The target was the oxidoreductase molybdopterin-binding domain-containing protein from Planctomycetaceae.

Target sequence: MMTKLEITWKNYDSKILDHNQLTQLPADFHISDISKMISGRQGSGLKFRRLLESLKPDGTAIEKISLQASHDKFEKSIQWQLIPEEAVLVYEINGEEIPVEQGGPCRLYVPGTVVCGLAELDNCVNVKHLDRIDVELATV

Starting minibinder sequence: NRILLEGMIIYRVEEDENGEYTILFADGDDPEDEAILREQLPDYEIRKVEEDGRPYFEVTVPEEVFEQILQ

Predicted complex (target, then binder):
């Protein structure tokens, strides 16, 4: 099964990123060993804010995102400004694509969150089976 | 002492009449989540429960431990 992460932008072409495209992003996007940042977790990931800021259409600003896991019919919307720099998108465990039973295709880790449902930035943003991000760009 | 449950989704918290907190963690079939719970909460029973066909980990802890989880 191939990892696919779809990122959509209203009024712009969507991007679909597979495992190879994620691994080929510049080295300064990557965290090769997330266990050094996120206790008890393993894998390789991307600096989440860096990823989306690099992929957004030229001349745009991200206002809000919708994190989606089709596997669970799950969705969580959150204002972009609330996502911390420390957020990590994990796409690989032990040098391989993440199988569905381990939360593939991607997992998002956001430190310092509260119980799901109690705030806009809550631990529901720690999405497993993340396969789609809908991005709302600021109105111009 | 800090309790580090990074990346977990706390689906529900209920306080009982004795001031203890029962916490439901989403994805009660995730082995990495289970390992973290057992490492961080070694003195507490980790129960696997199902609600509406979805698995959860359920743990009951005193208020002091619950507050450490929320730090």
């Amino acid at each position: 099964m191939m990892t696919k992460l779809e990122i959509t932008w209203k009024n712009y072409d969507s991007k679909i990123l597979d495992h190879n495209q994620l691994t080929q992003l510049p080295a300064d996007f990557h965290i090769s060993d997330i266990s050094k940042m996120i206790s008890g977790r393993q894998g390789s990931g991307l600096k989440f804010r860096r990823l989306l800021e690099s992929l957004k259409p030229d001349g745009t600003a991200i206002e809000k995102i919708s994190l989606q896991a089709s596997h669970d019919k799950f969705e969580k919307s959150i204002q972009w400004q609330l996502i911390p720099e420390e957020a990590v998108l994990v796409y690989e465990i032990n040098g391989e694509e993440i199988p569905v039973e381990q939360g593939g295709p991607c997992r998002l880790y956001v430190p310092g969150t509260v119980v799901c449902g109690l705030a806009e930035l809550d631990n529901c943003v720690n999405v497993k089976h993340l396969d789609r991000i809908d991005v709302e760009l600021a109105t111009v | 002492n800090r309790i580090l449950l990074e990346g977990m989704i706390i689906y529900r918290v209920e306080e009982d009449e004795n001031g203890e907190y029962t916490i439901l963690f989403a994805d009660g079939d995730d082995p990495e989540d289970e390992a973290i719970l057992r490492e961080q909460l070694p003195d507490y029973e980790i129960r696997k429960v199902e609600e509406d066909g979805r698995p959860y980990f359920e743990v009951t802890v005193p208020e002091e431990v619950f507050e450490q989880i929320l730090q």

All structures and binding effects described here were inferred by computation rather than measured.

## Variant 1

The binder edits were methionine 8 to arginine, glutamate 32 to aspartate and leucine 70 to lysine. Glu32, in helix 1, had formed salt bridges with target Arg41 and Arg107 and hydrogen bonds with Gln42 and Tyr109; Met8 and Leu70 had made little or no contact. With these edits, the binder was predicted to bind less avidly than the starting design. No reliable pose emerged. The shorter aspartate may have fallen short of the arginines, although its effect was not isolated.

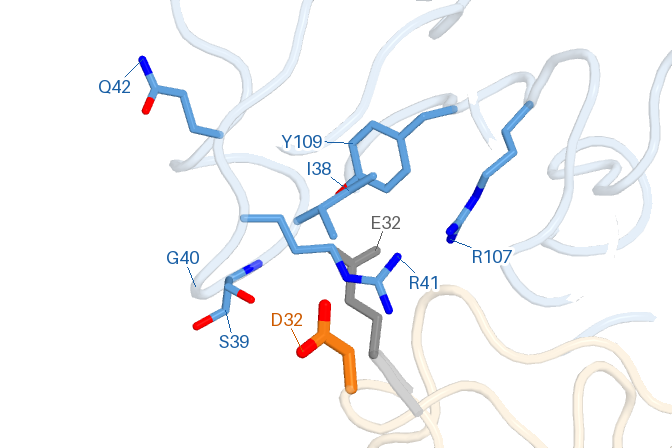
Glutamate 32 to aspartate near target Arg41 and Arg107, with the old side chain gray, the new one orange and target residues blue. Dashes in these pictures mark polar contacts in a single prediction; the text counts only contacts that most of the models share.

## Variant 2

The starting design next received glutamate 6 to tryptophan, isoleucine 36 to phenylalanine and glutamine 40 to asparagine. Loop residue Glu6 had contacted target Ile38, Ser39 and Arg41; in helix 1, Ile36 had rested against target Gly40 and Arg41, while Gln40 had no steady partner. With the edits included, the binder was expected to outbind the starting design, and it became the parent sequence.

Trp6 spread across target Met37, Ile38, Glu86, Tyr109 and Pro111. Phe36 additionally reached target Ile38 and Ser39, and Asn40 hydrogen-bonded to that serine's backbone. The aromatic rings probably buried more nonpolar surface.

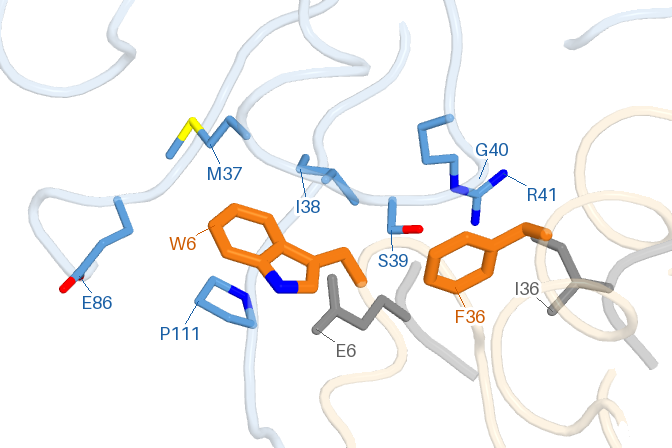
Glutamate 6 to tryptophan and isoleucine 36 to phenylalanine, with target Met37, Ile38, Arg41 and Pro111.

## Variant 3

The edits were tryptophan 6 to aspartate, isoleucine 9 to serine, phenylalanine 36 to isoleucine and asparagine 40 to glutamine. Binder Trp6, Phe36 and Asn40 had covered the target around Ile38 and Ser39, and loop residue Ile9 had met target Cys116, Cys124 and Asn126. Engineered into the parent sequence, the edits loosened predicted binding. Ser9 hydrogen-bonded to the target backbone at Asn123 and Asn126, but Asp6 kept only a backbone bond to target Arg41. The new polar contacts apparently could not offset the lost packing.

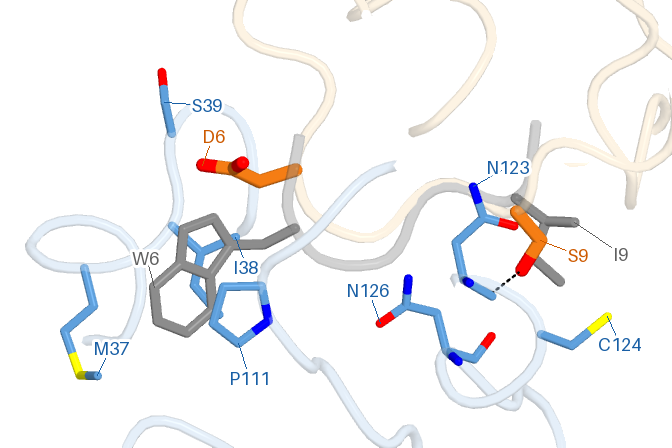
Tryptophan 6 to aspartate and isoleucine 9 to serine, with target Ile38, Asn123 and Asn126.

## Variant 4

This variant combined isoleucine 10 to methionine, aspartate 30 to lysine and phenylalanine 36 to leucine. In the binder's loops, Ile10 had contacted target Val115, Cys116 and Asn123, and Asp30 had paired with target Arg107 and Lys128; Phe36 had lain along target Ile38 to Arg41. The modelled hold on the target was far looser. No dependable complex was obtained, and repulsion between Lys30 and the basic target residues was a plausible contributor.

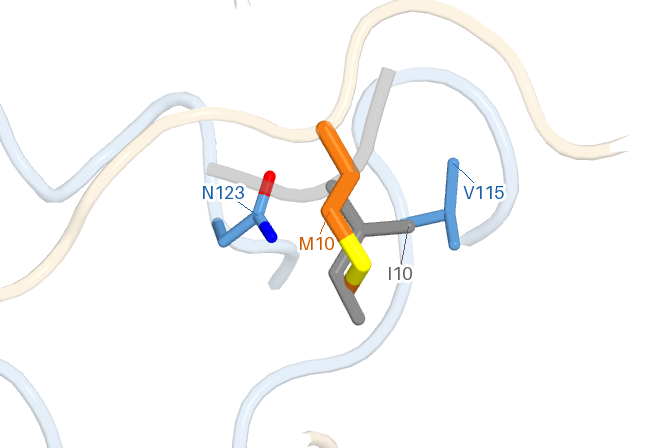
Isoleucine 10 to methionine, with target Val115 and Asn123.

## Variant 5

The sole edit, aspartate 33 to tryptophan, replaced a helix 1 residue salt-bridged to target Arg41, Arg107 and Lys128. Owing to this edit, the predicted interaction was severely undermined. The binder could not be placed reliably, probably because a bulky, neutral ring could not substitute for a compact carboxylate amid positive charges.

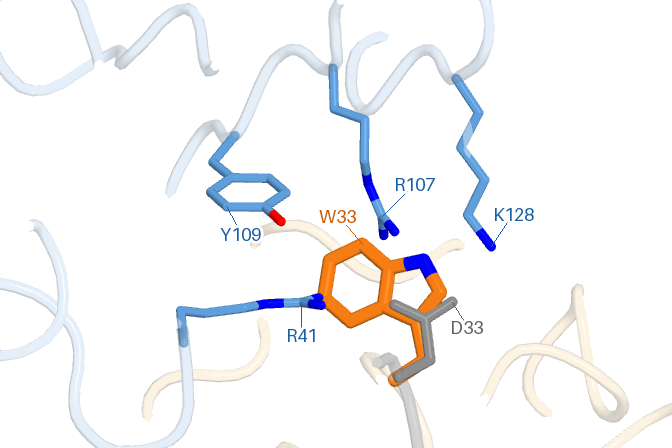
Aspartate 33 to tryptophan, overlaid on the parent pose, with target Arg41, Arg107 and Lys128.

## Variant 6

The edits were leucine 4 to proline, isoleucine 9 to valine and glutamate 32 to aspartate. Loop residue Leu4 had grazed target Pro111 and Gly112, Ile9 had met target Cys116, Cys124 and Asn126, and Glu32 had leaned on target Ile93. With these edits, the binder was predicted to bind far less avidly. Its position was unresolved; a constrained loop backbone or the shorter side chains could have been responsible.

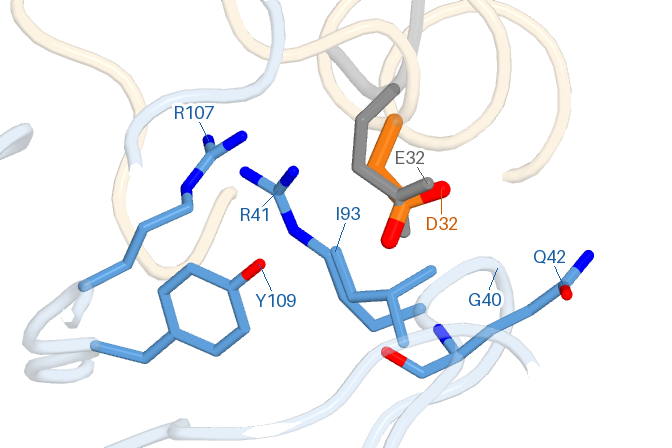
Glutamate 32 to aspartate, overlaid on the parent pose, with target Arg41, Ile93 and Arg107.

## Variant 7

Leucine 4 to histidine accompanied methionine 8 to tryptophan in the same binder loop. Leu4 had made only glancing contact, whereas the Met8 backbone had hydrogen-bonded to target Asn126. A binder carrying both was expected to fall far short of the parent sequence. No trustworthy pose was found, so crowding by Trp8 remained a conjecture.

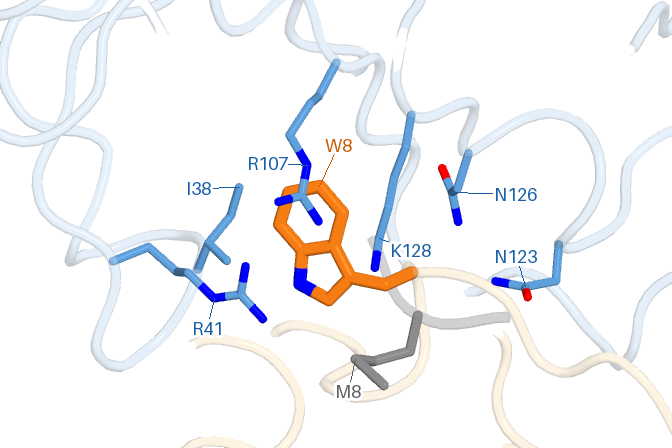
Methionine 8 to tryptophan, with target Arg41, Asn123 and Asn126.

## Variant 8

Isoleucine 9 to arginine altered the binder residue lying against target Cys116, Cys124 and Asn126. Introduced into the parent sequence, it tightened predicted binding and was carried forward. Arg9 kept the same partners, presumably through its long aliphatic stem. Elsewhere, Trp6 gained target Val110 and Pro31 gained target Gln102, while Phe36 lost target Ile38. These small shifts did not clearly explain the improvement.

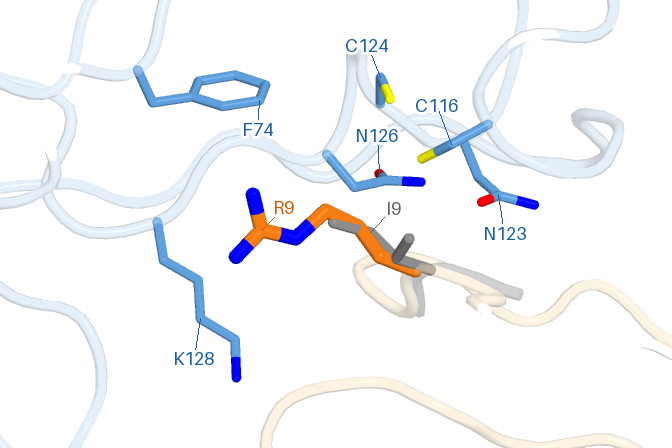
Isoleucine 9 to arginine, with target Cys116, Cys124 and Asn126.

## Variant 9

The edits were arginine 2 to proline, tryptophan 6 to leucine and glutamate 39 to histidine. Arg2 had brushed target Gly112, Trp6 had covered the patch around target Ile38 and Pro111, and Glu39, in helix 1, had contacted target Ser39 and Gly40. The computed effect was a looser hold. His39 kept those partners, but Leu6 missed target Met37 and Glu86, and the loop's backbone bonds to target Asn126 disappeared. Leucine may have been too small to seat the loop fully.

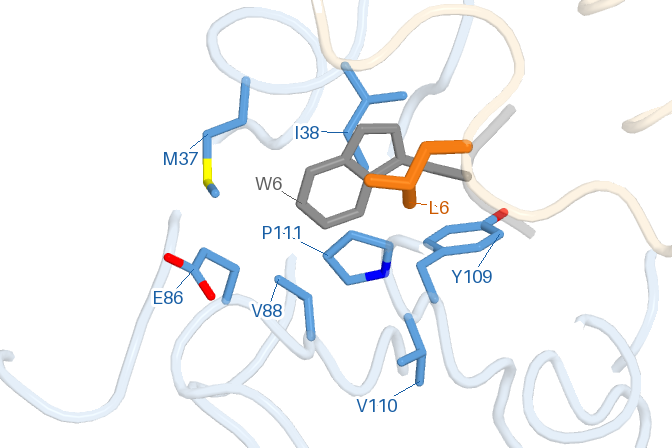
Tryptophan 6 to leucine, with target Met37, Glu86, Tyr109 and Pro111.

## Variant 10

This variant combined leucine 4 to arginine, tyrosine 11 to aspartate and asparagine 40 to glutamine. Leu4 had skimmed target Pro111 and Gly112, Tyr11 in strand 1 had grazed target Val115, and Asn40 had bonded to the target Ser39 backbone. The binder was predicted to be tighter than the parent sequence, which it replaced. Arg4 formed a salt bridge with target Glu86 and packed against Pro111, while Asp11 and Gln40 preserved their predecessors' contacts. The new charge pair was the likeliest contributor, though it was not tested alone.

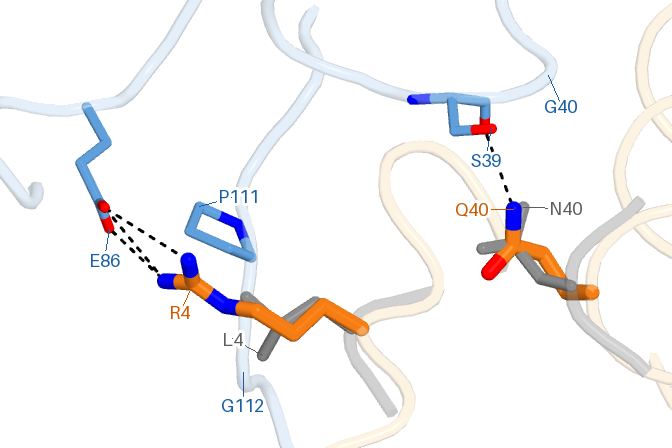
Leucine 4 to arginine and asparagine 40 to glutamine, with target Ser39, Glu86 and Pro111.

## Variant 11

The binder loop received arginine 4 to leucine, tryptophan 6 to glutamate and arginine 9 to proline. Arg4 and Trp6 had engaged the target around Glu86 and Pro111, and Arg9 had touched target Asn123 and Asn126. These edits greatly weakened the modelled interaction. No credible pose remained, plausibly because a salt bridge and aromatic packing were removed while proline restricted the backbone.

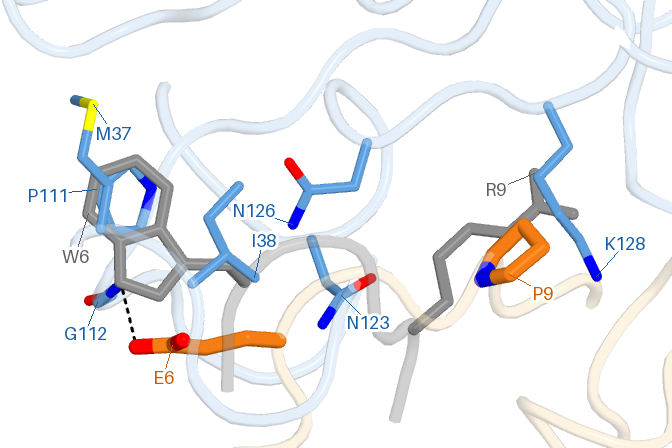
Tryptophan 6 to glutamate and arginine 9 to proline, with target Ile38, Pro111 and Asn126.

## Variant 12

The edits were glutamate 32 to aspartate, aspartate 33 to valine and leucine 70 to aspartate. Both acids had paired with target Arg41, Asp33 also with Arg107 and Lys128, and Leu70 in helix 2 had brushed target Thr113. With these edits, much less avid binding was predicted. The binder's placement was uncertain, but the result was consistent with variant 5, which also removed the Asp33 charge.

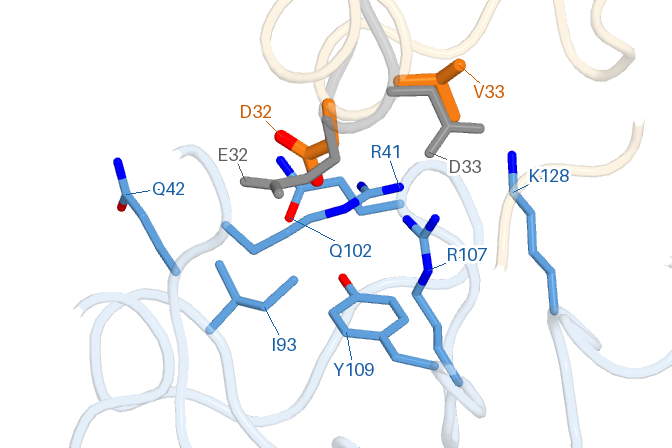
Glutamate 32 to aspartate and aspartate 33 to valine, overlaid on the parent pose, with target Arg41, Arg107 and Lys128.

## Variant 13

Aspartate 11 to valine, aspartate 30 to asparagine and aspartate 33 to glutamate were made together. Asp11 had scarcely met target Val115, whereas Asp30 and Asp33 had bridged to the target's basic cluster. With all three included, the binder was expected to underperform the parent sequence by a wide margin. No reliable complex emerged, suggesting that the cluster was sensitive to charge at binder position 30, length at position 33, or both.

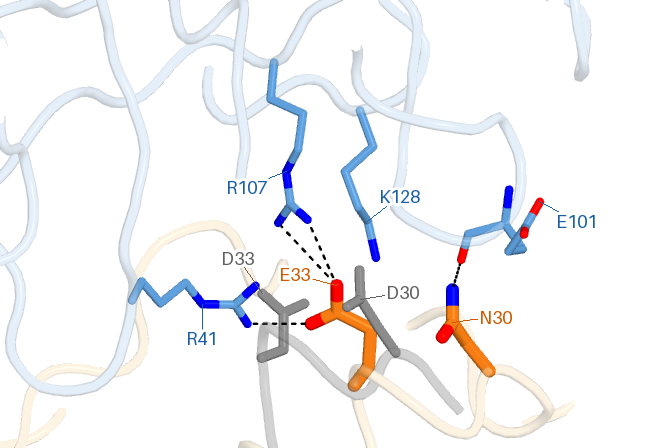
Aspartate 33 to glutamate and aspartate 30 to asparagine, with target Arg41, Arg107 and Lys128.

## Variant 14

Tyrosine 21 to phenylalanine and alanine 26 to phenylalanine changed binder strand 2, where neither residue had steadily touched the target. Built into the parent sequence, they tightened computed binding and were retained. Phe26 reached target Cys116, whereas Phe21 stayed out of contact, so added packing at position 26 was the more likely cause.

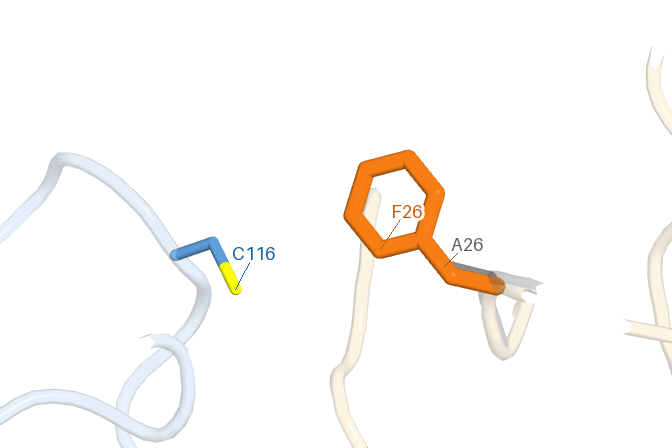
Alanine 26 to phenylalanine, with target Cys116.

## Variant 15

The edits were valine 13 to alanine, glutamate 20 to arginine, proline 31 to glutamate and glutamine 71 to threonine. In the strands, Val13 had grazed target Val115 and Glu20 had no steady partner. Pro31 in helix 1 had skimmed target Glu101 and Gln102, and the terminal Gln71 backbone had bonded to target Thr113. The predicted hold was tighter, and all the edits were kept.

The new residues made little or no contact. However, binder Leu70 settled against target Val114 and Val115, and the binder Gly7 backbone bonded to target Arg107, suggesting an indirect benefit.

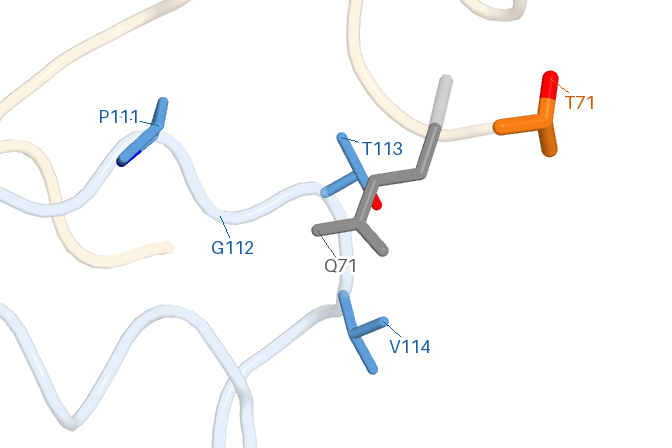
Glutamine 71 to threonine, with target Thr113 and Val114.

## Variant 16

Aspartate 11 to methionine was paired with glutamate 32 to aspartate. Asp11 had lightly touched target Val115 and Cys116, and Glu32 had bridged to target Arg41 and packed against Ile93. The binder was predicted to be looser than the parent sequence. Met11 remained peripheral, while Asp32 made only faint contacts without the salt bridge, probably because it was a methylene group shorter.

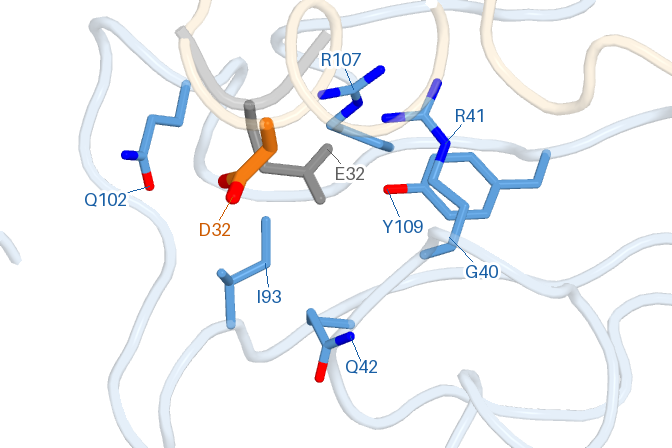
Glutamate 32 to aspartate, with target Arg41, Ile93 and Gln102.

## Variant 17

The edits were arginine 4 to glutamate, tryptophan 6 to glutamate, glycine 7 to alanine and glutamate 32 to glutamine. Arg4 and Trp6 had engaged target Glu86 and its surroundings, the Gly7 backbone had bonded to target Arg107 and Asn126, and Glu32 had paired with target Arg41. Because of these edits, the computed interaction was strongly undermined. No dependable pose was available; acids near target Glu86 and the missing aromatic ring may both have contributed.

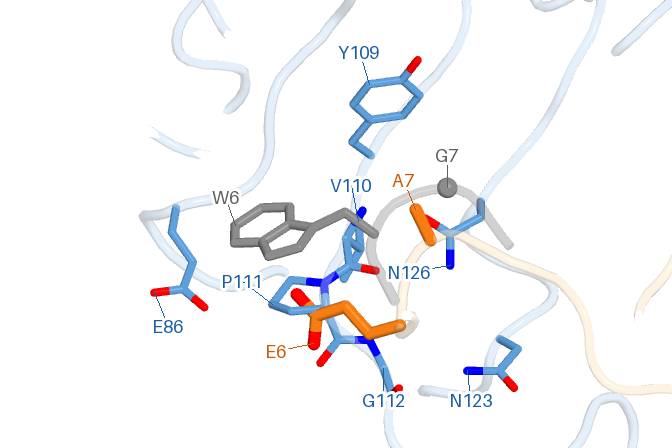
Tryptophan 6 to glutamate and glycine 7 to alanine, overlaid on the parent pose, with target Glu86, Pro111 and Asn126.

## Final design and target preferences

Variant 15, which accumulated edits from variants 2, 8, 10 and 14, was the best overall and was predicted to bind far better than the starting design.

Final sequence: NRIRLWGMRIDRAEEDENGRFTILFFDGDDEEDEAFLREQLPDYEIRKVEEDGRPYFEVTVPEEVFEQILT

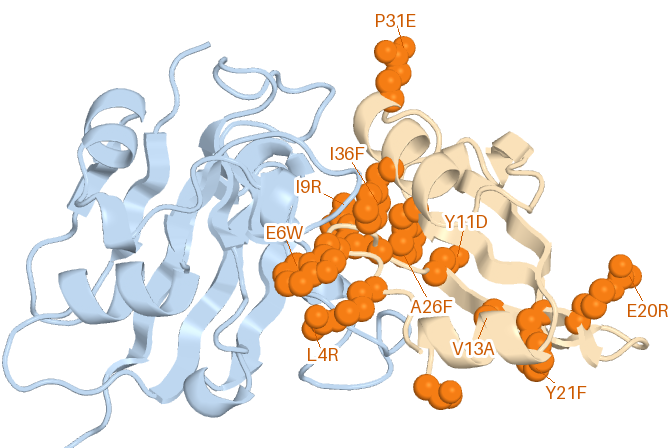
The final complex, with the target pale blue, the binder pale orange and side chains differing from the start as orange spheres.

The predictions favored acidic binder residues (Asp27, Asp30, Glu32 and Asp33) facing the target's Arg41, Arg107 and Lys128. Length appeared to matter alongside charge, with glutamate preferred at position 32 and aspartate at 33.

In the binder's N-terminal loop, they favored Arg4 opposite target Glu86, a large aromatic Trp6 on the mostly nonpolar patch, and arginine over isoleucine at position 9, with Gly7, Met8 and Ile10 supplying backbone hydrogen bonds. Hydrophobic binder Phe26, Phe36 and Leu70 extended the packing, and polar Glu39 and Gln40 bonded to target Ser39.

The predictions disfavored neutralizing, reversing or resizing the acids at binder positions 30, 32 and 33, shrinking Trp6 or Phe36, and introducing loop prolines or a bulkier residue 8. Most of these preferences were inferred from combined edits, since only positions 9 and 33 were varied alone.